User: The target is the RNA-binding protein Hfq from Paraburkholderia.

Target sequence: MTARPSVQDDFLQALVKDKTTVNVFLVNGIRLSGQLAGFDPFVVLLESGSTVQLIFKHAISTVVPVNGMGPTRAPTDAPVSPDKPNQQRTRVR

Starting antibody Fv, with heavy (HC) and light (LC) chains each numbered sequentially: VH: EVQLQQSGVELVRAGSSVKMSCKASGYTLTDYNLNWVKQRPGQGLEWIGYNDPDTGEATYNEKFKGKTTLTVDKSSNTAYMQLRSLTSEDSAVYFCARDRMISRFGAFAYWGQGTTLTVSS VL: DIQMTQIPSSLSASLGDRVSISCRASQDVNQLLNWYQQKPDGTIKLLIYFATILQSGVPSRFSGSGSGTDYSLTISNLEQEDIATYFCQQSGGSSKTFGGGTKLEIK

Folding the sequences together gives this model.
Amino acid sequence: MTARPSVQDDFLQALVKDKTTVNVFLVNGIRLSGQLAGFDPFVVLLESGSTVQLIFKHAISTVVPVNGMGPTRAPTDAPVSPDKPNQQRTRVR
Amino acid sequence: EVQLQQSGVELVRAGSSVKMSCKASGYTLTDYNLNWVKQRPGQGLEWIGYNDPDTGEATYNEKFKGKTTLTVDKSSNTAYMQLRSLTSEDSAVYFCARDRMISRFGAFAYWGQGTTLTVSS
Amino acid sequence: DIQMTQIPSSLSASLGDRVSISCRASQDVNQLLNWYQQKPDGTIKLLIYFATILQSGVPSRFSGSGSGTDYSLTISNLEQEDIATYFCQQSGGSSKTFGGGTKLEIK
């Protein structure tokens, strides 16, 4: 129950704040795509179009930013995407 | 432990302005949306708006645009709500409330104790 | 703005009863529907978020259900401490809209 965290909170926080598009790979092999819309210790919210899904963290294998635009910090358990630190990001409401 | 401590009771005259505070402890105020909620005596809850954690700018319920100004002081970890041109309709308890999660979709899991505002004629 | 219609506005029930409170949204809120309890002293607590997920420390006799535009809060085995006003709230739109409230009394 208190096993190693499956997802690093700092990584997730950056993805949510930057509205980064991600692929979420589930432990059963399913891939989900969308923007991380929120999280707490046990769940993640994924927004795709007008649909929002709640995904339990224990069902997640990996979270991968799409197009290399993710935060510069990688989680210990997730694949590391190439970073593009000189690329500009613009927030949209 | 996350706590939201609100300023005390306000008794003010109609036509004036008031500024009330919400001091956060146990987390960094600019990491989560901090919301404000109005409750008139014996009435339901109305969402006023929140400060955007990234920019500090406010998003308002349309009913409260022009009436309210929401600000954040990062150095004191304190949020403020100013109400202007007070009328008796502004007499209410005002709550600050923080989202449960880092999300624009979050539920309000942490609430201040409320600030009672009484506007006298 | 998304309108939230909460029914009933007041409710009187006996200890041990099962009661349900209805909340209807004017448009789909994608399970982004929360329930709050306000005790008579004015304190407010989150009960349920994401329509069905119980907040930590909330007794299991509280449950949430529904989807789309129609949601319910059910309280089983009513206890004296459940005297409160209950509010639904949608958190999916740009505004966060509350229902009108349901005042629960134990007769």

All structures and changes in binding discussed here are predictions rather than measurements.

The first trial makes HC D31→S, T59→E, M101→V and I102→H. In CDR-H3, M101 lies against target G38, F39, D40 and L45, and I102 against Q13 and F39. D31 grazes target Q13, and T59 has no lasting contact. What happens?

Model: Predicted binding is weaker, so the starting design remains the baseline. The variant has no reliable placement on Hfq. Shorter valine may fail to fill methionine's space, but the edits cannot be judged separately.

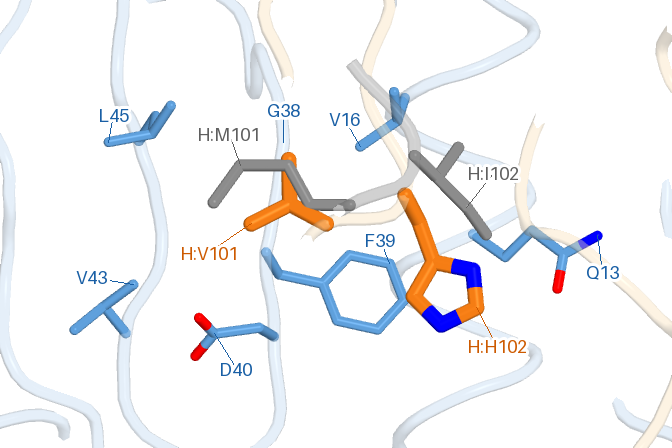
HC I102→H and M101→V near target Q13, G38, F39, D40 and L45, with old side chains gray, new ones orange and target residues blue. Throughout, dashed lines are the polar contacts of just the one model drawn; the text counts only contacts that most of the models share.

User: What about HC I102→R alone, replacing the isoleucine against target Q13 and F39?

Model: The edit is predicted to be harmless but no real help, and is not kept. In a shifted pose, arginine touches both residues, hydrogen-bonds to Q13 and forms a backbone-to-backbone hydrogen bond with F39. Its long stem probably substitutes for isoleucine's nonpolar surface.

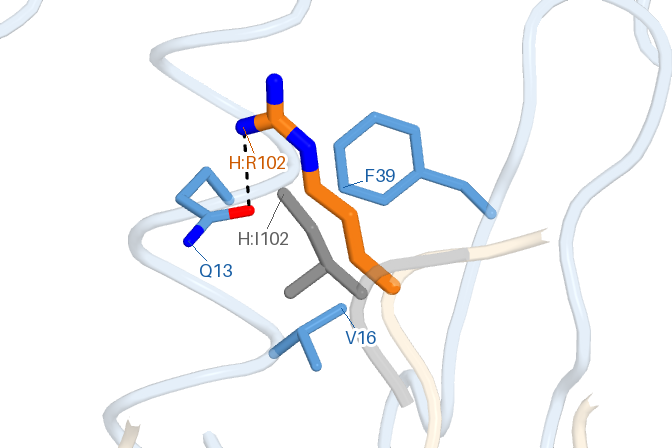
HC I102→R with target Q13, V16 and F39.

User: Suppose HC I102→R comes with R100→N and F105→Y. Alongside I102's contacts, R100 forms a salt bridge with target D40, and F105 rests on A37, L45, E47 and V52.

Model: Predicted binding is much stronger, and all three edits enter the baseline. The pose moves, leaving HC N100 only brushing target D40, while R102 lies against F39 and bonds to its backbone. HC Y105 sits on target A37 and E47 and hydrogen-bonds to E47.

Tyrosine plausibly suits this partly nonpolar, partly acidic patch by adding a hydroxyl to the ring. Still, I102→R is the only one seen alone, so no single edit earns the credit.

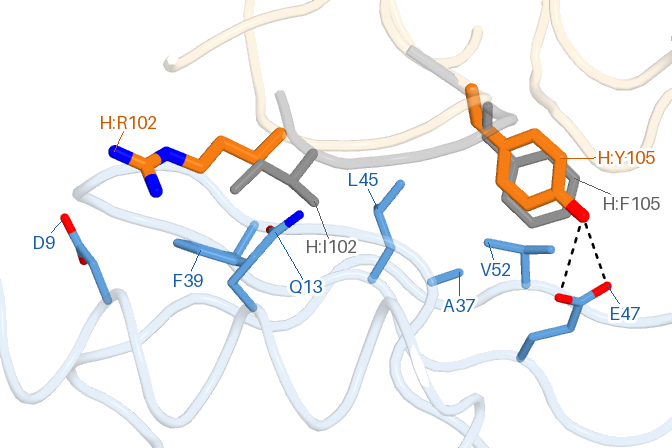
HC I102→R and F105→Y with target Q13, A37, F39, L45, E47 and V52.

User: How do HC N100→A, R102→K and Y105→D fare? Those positions now meet target D40, F39 and the A37/E47 patch, respectively.

Model: Together they are predicted to be very harmful, and the baseline stands. No dependable pose emerges. Aspartate removes the ring and would put negative charge near target E47, a likely problem, though the other edits may contribute.

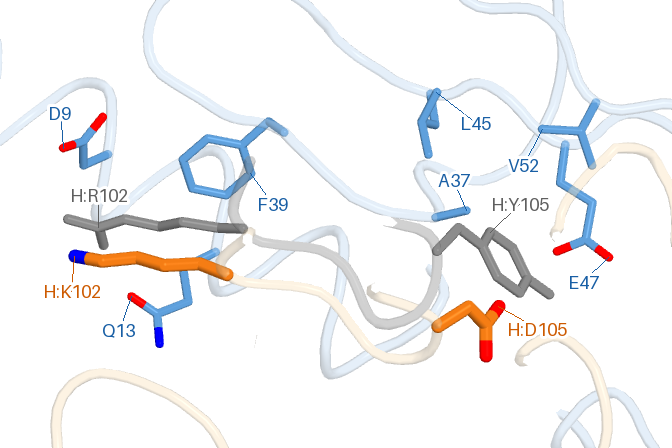
HC R102→K and Y105→D near target A37, F39, E47 and V52.

User: Take HC D54→L with LC L32→K and I53→V. The old contacts are all faint: D54 with target Q13 and K17, L32 with V52, and I53 with L54.

Model: Predicted binding is much weaker, so none is kept. Yet HC L54 rests on target K17, LC K32 forms a salt bridge with target E47, and LC V53 sits against target L54. These contacts do not explain the loss.

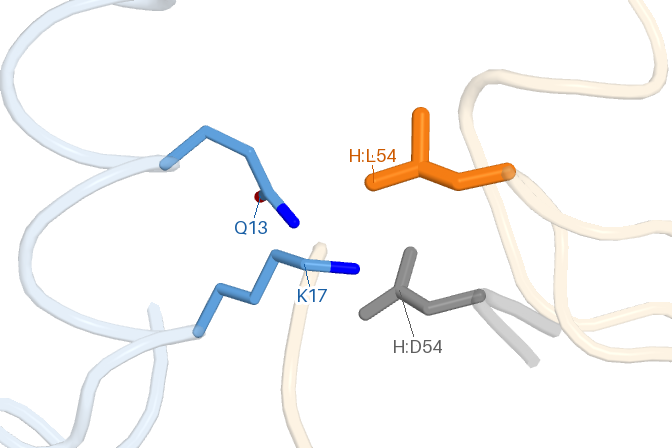
HC D54→L with target Q13 and K17.

User: And HC D54→W alone, at that CDR-H2 position skimming target Q13 and K17?

Model: Predicted binding is essentially unchanged, and the baseline keeps D54. Tryptophan settles against both target residues. This spot seems peripheral, with room for a large ring but little reward for it.

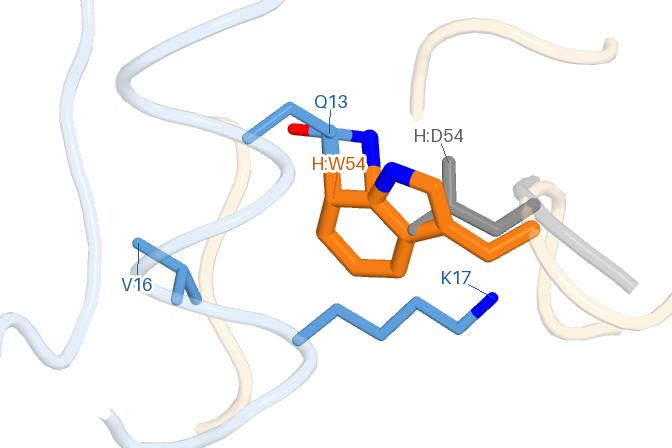
HC D54→W with target Q13, V16 and K17.

User: HC Y105 lies on target A37 and E47 and hydrogen-bonds to E47. What does Y105→R do?

Model: It is predicted to be harmful and is dropped. Arginine makes a salt bridge with target E47 but loses the contact with A37. Pairing the charges apparently cannot replace a ring lying on this surface.

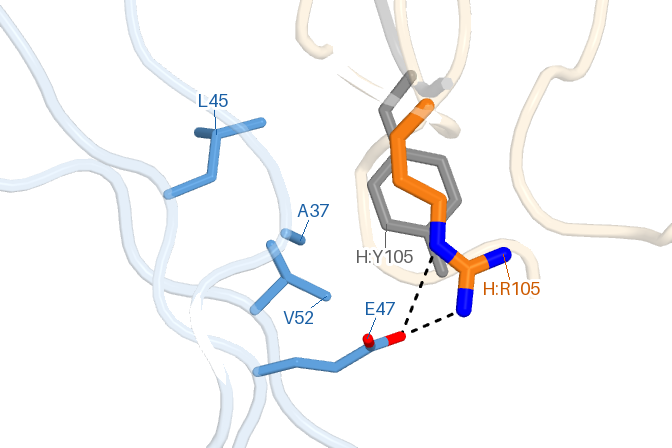
HC Y105→R with target A37, L45, E47 and V52.

User: Consider HC N100→G, R102→K and R104→N with LC N30→Y. HC N100 brushes target D40, R102 holds F39, and R104 pairs with E47 while near the like-charged K19. LC N30 touches target V52 and hydrogen-bonds to the S50 backbone.

Model: This combination makes predicted binding far weaker, and the baseline holds. Its placement is too uncertain to assign contacts. Giving up the charge at HC 104 or the small amide at LC 30 could matter, but neither is isolated.

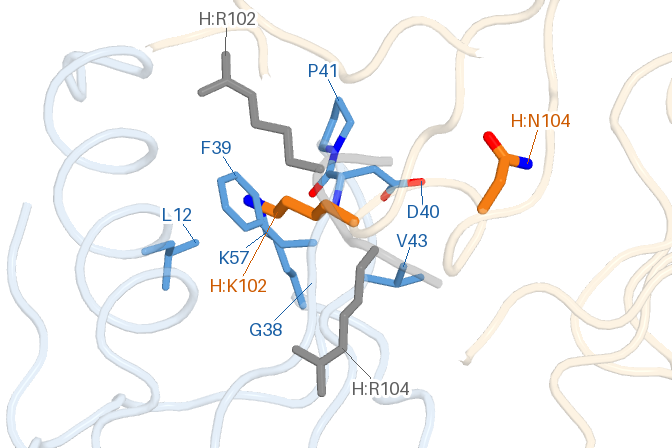
HC R102→K and R104→N, with the variant laid onto the earlier design's pose, shown with target G38, F39, D40 and K57.

User: What about HC M101→S? The methionine currently lies against target D40 and L45.

Model: That single edit is predicted to be very harmful, so M101 stays. No convincing pose is found. Small, polar serine probably cannot cover the surface that methionine does. The earlier loss with valine among the edits also fits a need for reach here.

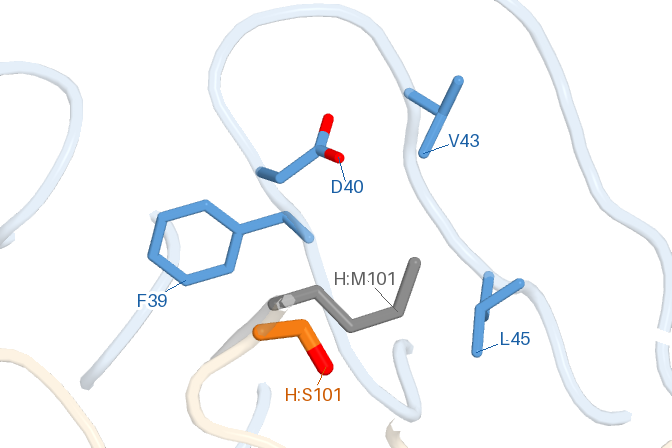
HC M101→S, with the variant laid onto the earlier design's pose, near target F39, D40, V43 and L45.

User: Another trial combines HC D99→N, R102→E and Y105→F with LC G92→S. R102 engages target F39, and Y105 meets A37 and E47. Neither D99 nor G92 has a regular contact.

Model: Predicted binding is much weaker, and the set is discarded. There is no trustworthy pose. Reversing the charge at HC 102 near an acidic target surface and removing the tyrosine hydroxyl are both plausible causes, but cannot be separated.

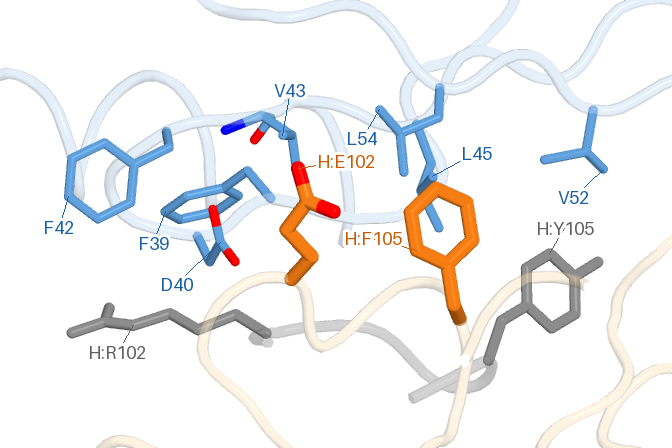
HC Y105→F and R102→E, with the variant laid onto the earlier design's pose, shown with target F39, D40, L45 and V52.

User: In CDR-L2, LC F50 spreads across target L45, V52, Q53 and L54. How does F50→V fare?

Model: The edit is predicted to be harmful, and F50 remains. Valine reaches only target L54, and the pose shifts. LC Y49 gains contact with target D40, but HC R102 loses its hold on F39, and LC N30 its bond to the S50 backbone. The broad ring likely seats the antibody on this nonpolar strand surface.

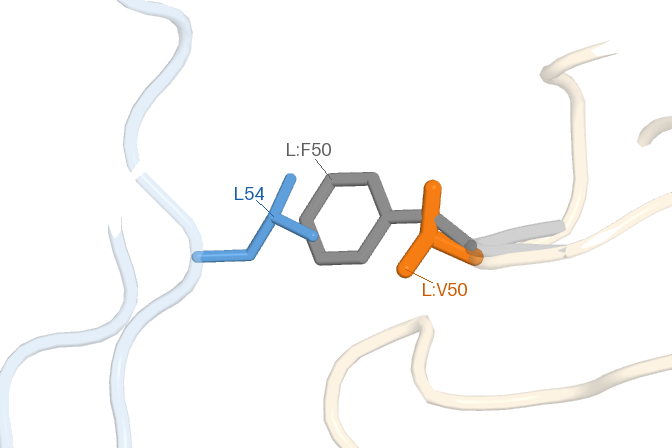
LC F50→V beside target L54, with the old binder laid onto the new pose.

User: What happens with HC L29→F, at a CDR-H1 position with no stable target contact?

Model: It is predicted to be helpful and joins the baseline. Phenylalanine makes no stable contact either, so the interface offers no explanation. Better support for the loop from within the antibody is one possibility.

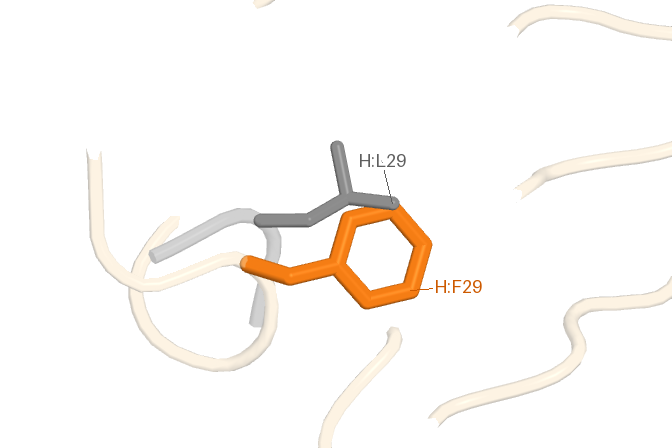
HC L29→F, with no target residue close enough to draw.

User: LC K96, in CDR-L3, also lacks a lasting contact. What about K96→R?

Model: Predicted binding is weaker, so lysine stays. Arginine keeps the charge and likewise makes no lasting contact. Its bulkier tip might disturb neighbouring loops, but the contacts leave the cause open.

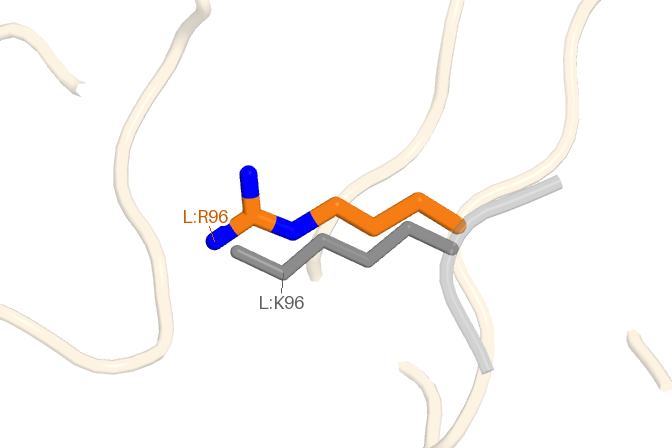
LC K96→R, with no target residue near enough to show.

User: Take HC R104→K and A107→P with LC Q31→L and G92→L. R104 pairs with target E47 and sits near positive K19. The others have no consistent contact.

Model: Predicted binding is stronger, and all four edits go into the baseline. HC K104 keeps the salt bridge to target E47 without the close approach to K19. LC L31 rests on target L54, LC L92 grazes target V52, and HC P107 makes no regular contact.

As the pose shifts, HC Y105 gains target L45 and V52, and LC N30 hydrogen-bonds to the V52 backbone. HC D52 loses a salt bridge to target K17, while HC R102 loses one to D9 and its contact with Q13. More nonpolar coverage and less repulsion may outweigh those losses, though the gain belongs to the set.

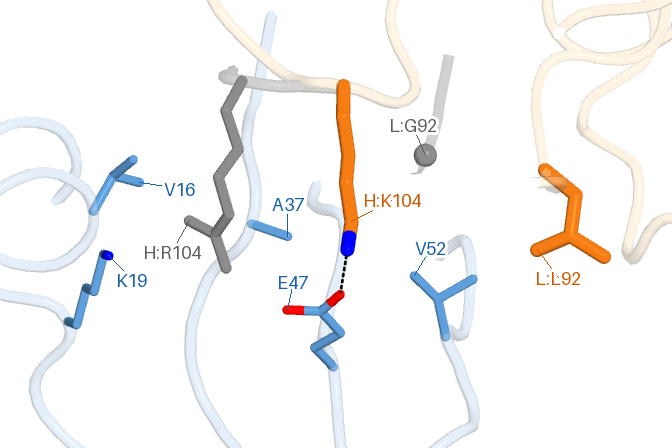
HC R104→K and LC G92→L with target K19, A37, E47 and V52.

User: HC D54 now has no steady target contact. What does D54→E do?

Model: It is predicted to be neutral, and the baseline is unchanged. Glutamate finds no steady partner either, which fits a position at the margin of the site.

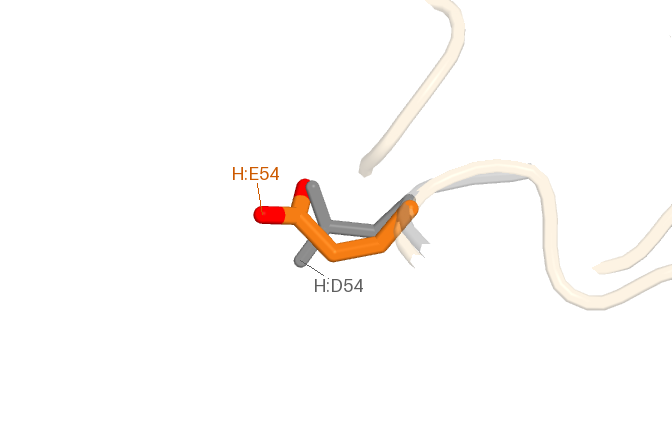
HC D54→E, with the old binder laid onto the new pose and no target residue close enough to draw.

User: Which design is best overall?

Model: The one carrying HC L29→F, R100→N, I102→R, R104→K, F105→Y and A107→P with LC Q31→L and G92→L. Its predicted binding is much stronger than the start's, with moderate confidence in the modelled interface.

Its sequence is: VH: EVQLQQSGVELVRAGSSVKMSCKASGYTFTDYNLNWVKQRPGQGLEWIGYNDPDTGEATYNEKFKGKTTLTVDKSSNTAYMQLRSLTSEDSAVYFCARDNMRSKYGPFAYWGQGTTLTVSS VL: DIQMTQIPSSLSASLGDRVSISCRASQDVNLLLNWYQQKPDGTIKLLIYFATILQSGVPSRFSGSGSGTDYSLTISNLEQEDIATYFCQQSLGSSKTFGGGTKLEIK

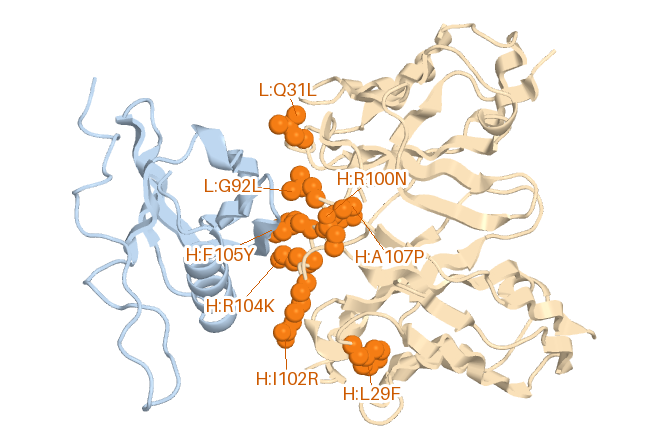
The whole final complex, with the target pale blue, the binder pale orange and side chains that differ from the start as orange spheres.

User: So what does this target want from a binder?

Model: The predictions favor broad nonpolar coverage of its strands, with polar partners alongside. In CDR-H3, that means a long nonpolar side chain like HC M101 against target F39 and D40, and an aromatic like HC Y105 over A37, L45 and V52, hydrogen-bonding to E47. Positive HC K104 also pairs with target E47, and HC S103 bonds to the A37 backbone.

LC F50 supplies a ring over target V43 and L54. Nonpolar LC L31 and I53 extend coverage, the first on target L54 and the second on F42 and F56. LC N30 hydrogen-bonds to the target V52 backbone, and LC Y49 to D40.

The predictions argue against shrinking HC M101 or LC F50, trading the HC Y105 ring for a charge, or putting arginine at LC 96. Acidic residues at HC 102 and 105 are suspect, though seen only alongside other edits. An added contact or salt bridge does not by itself mean stronger predicted binding.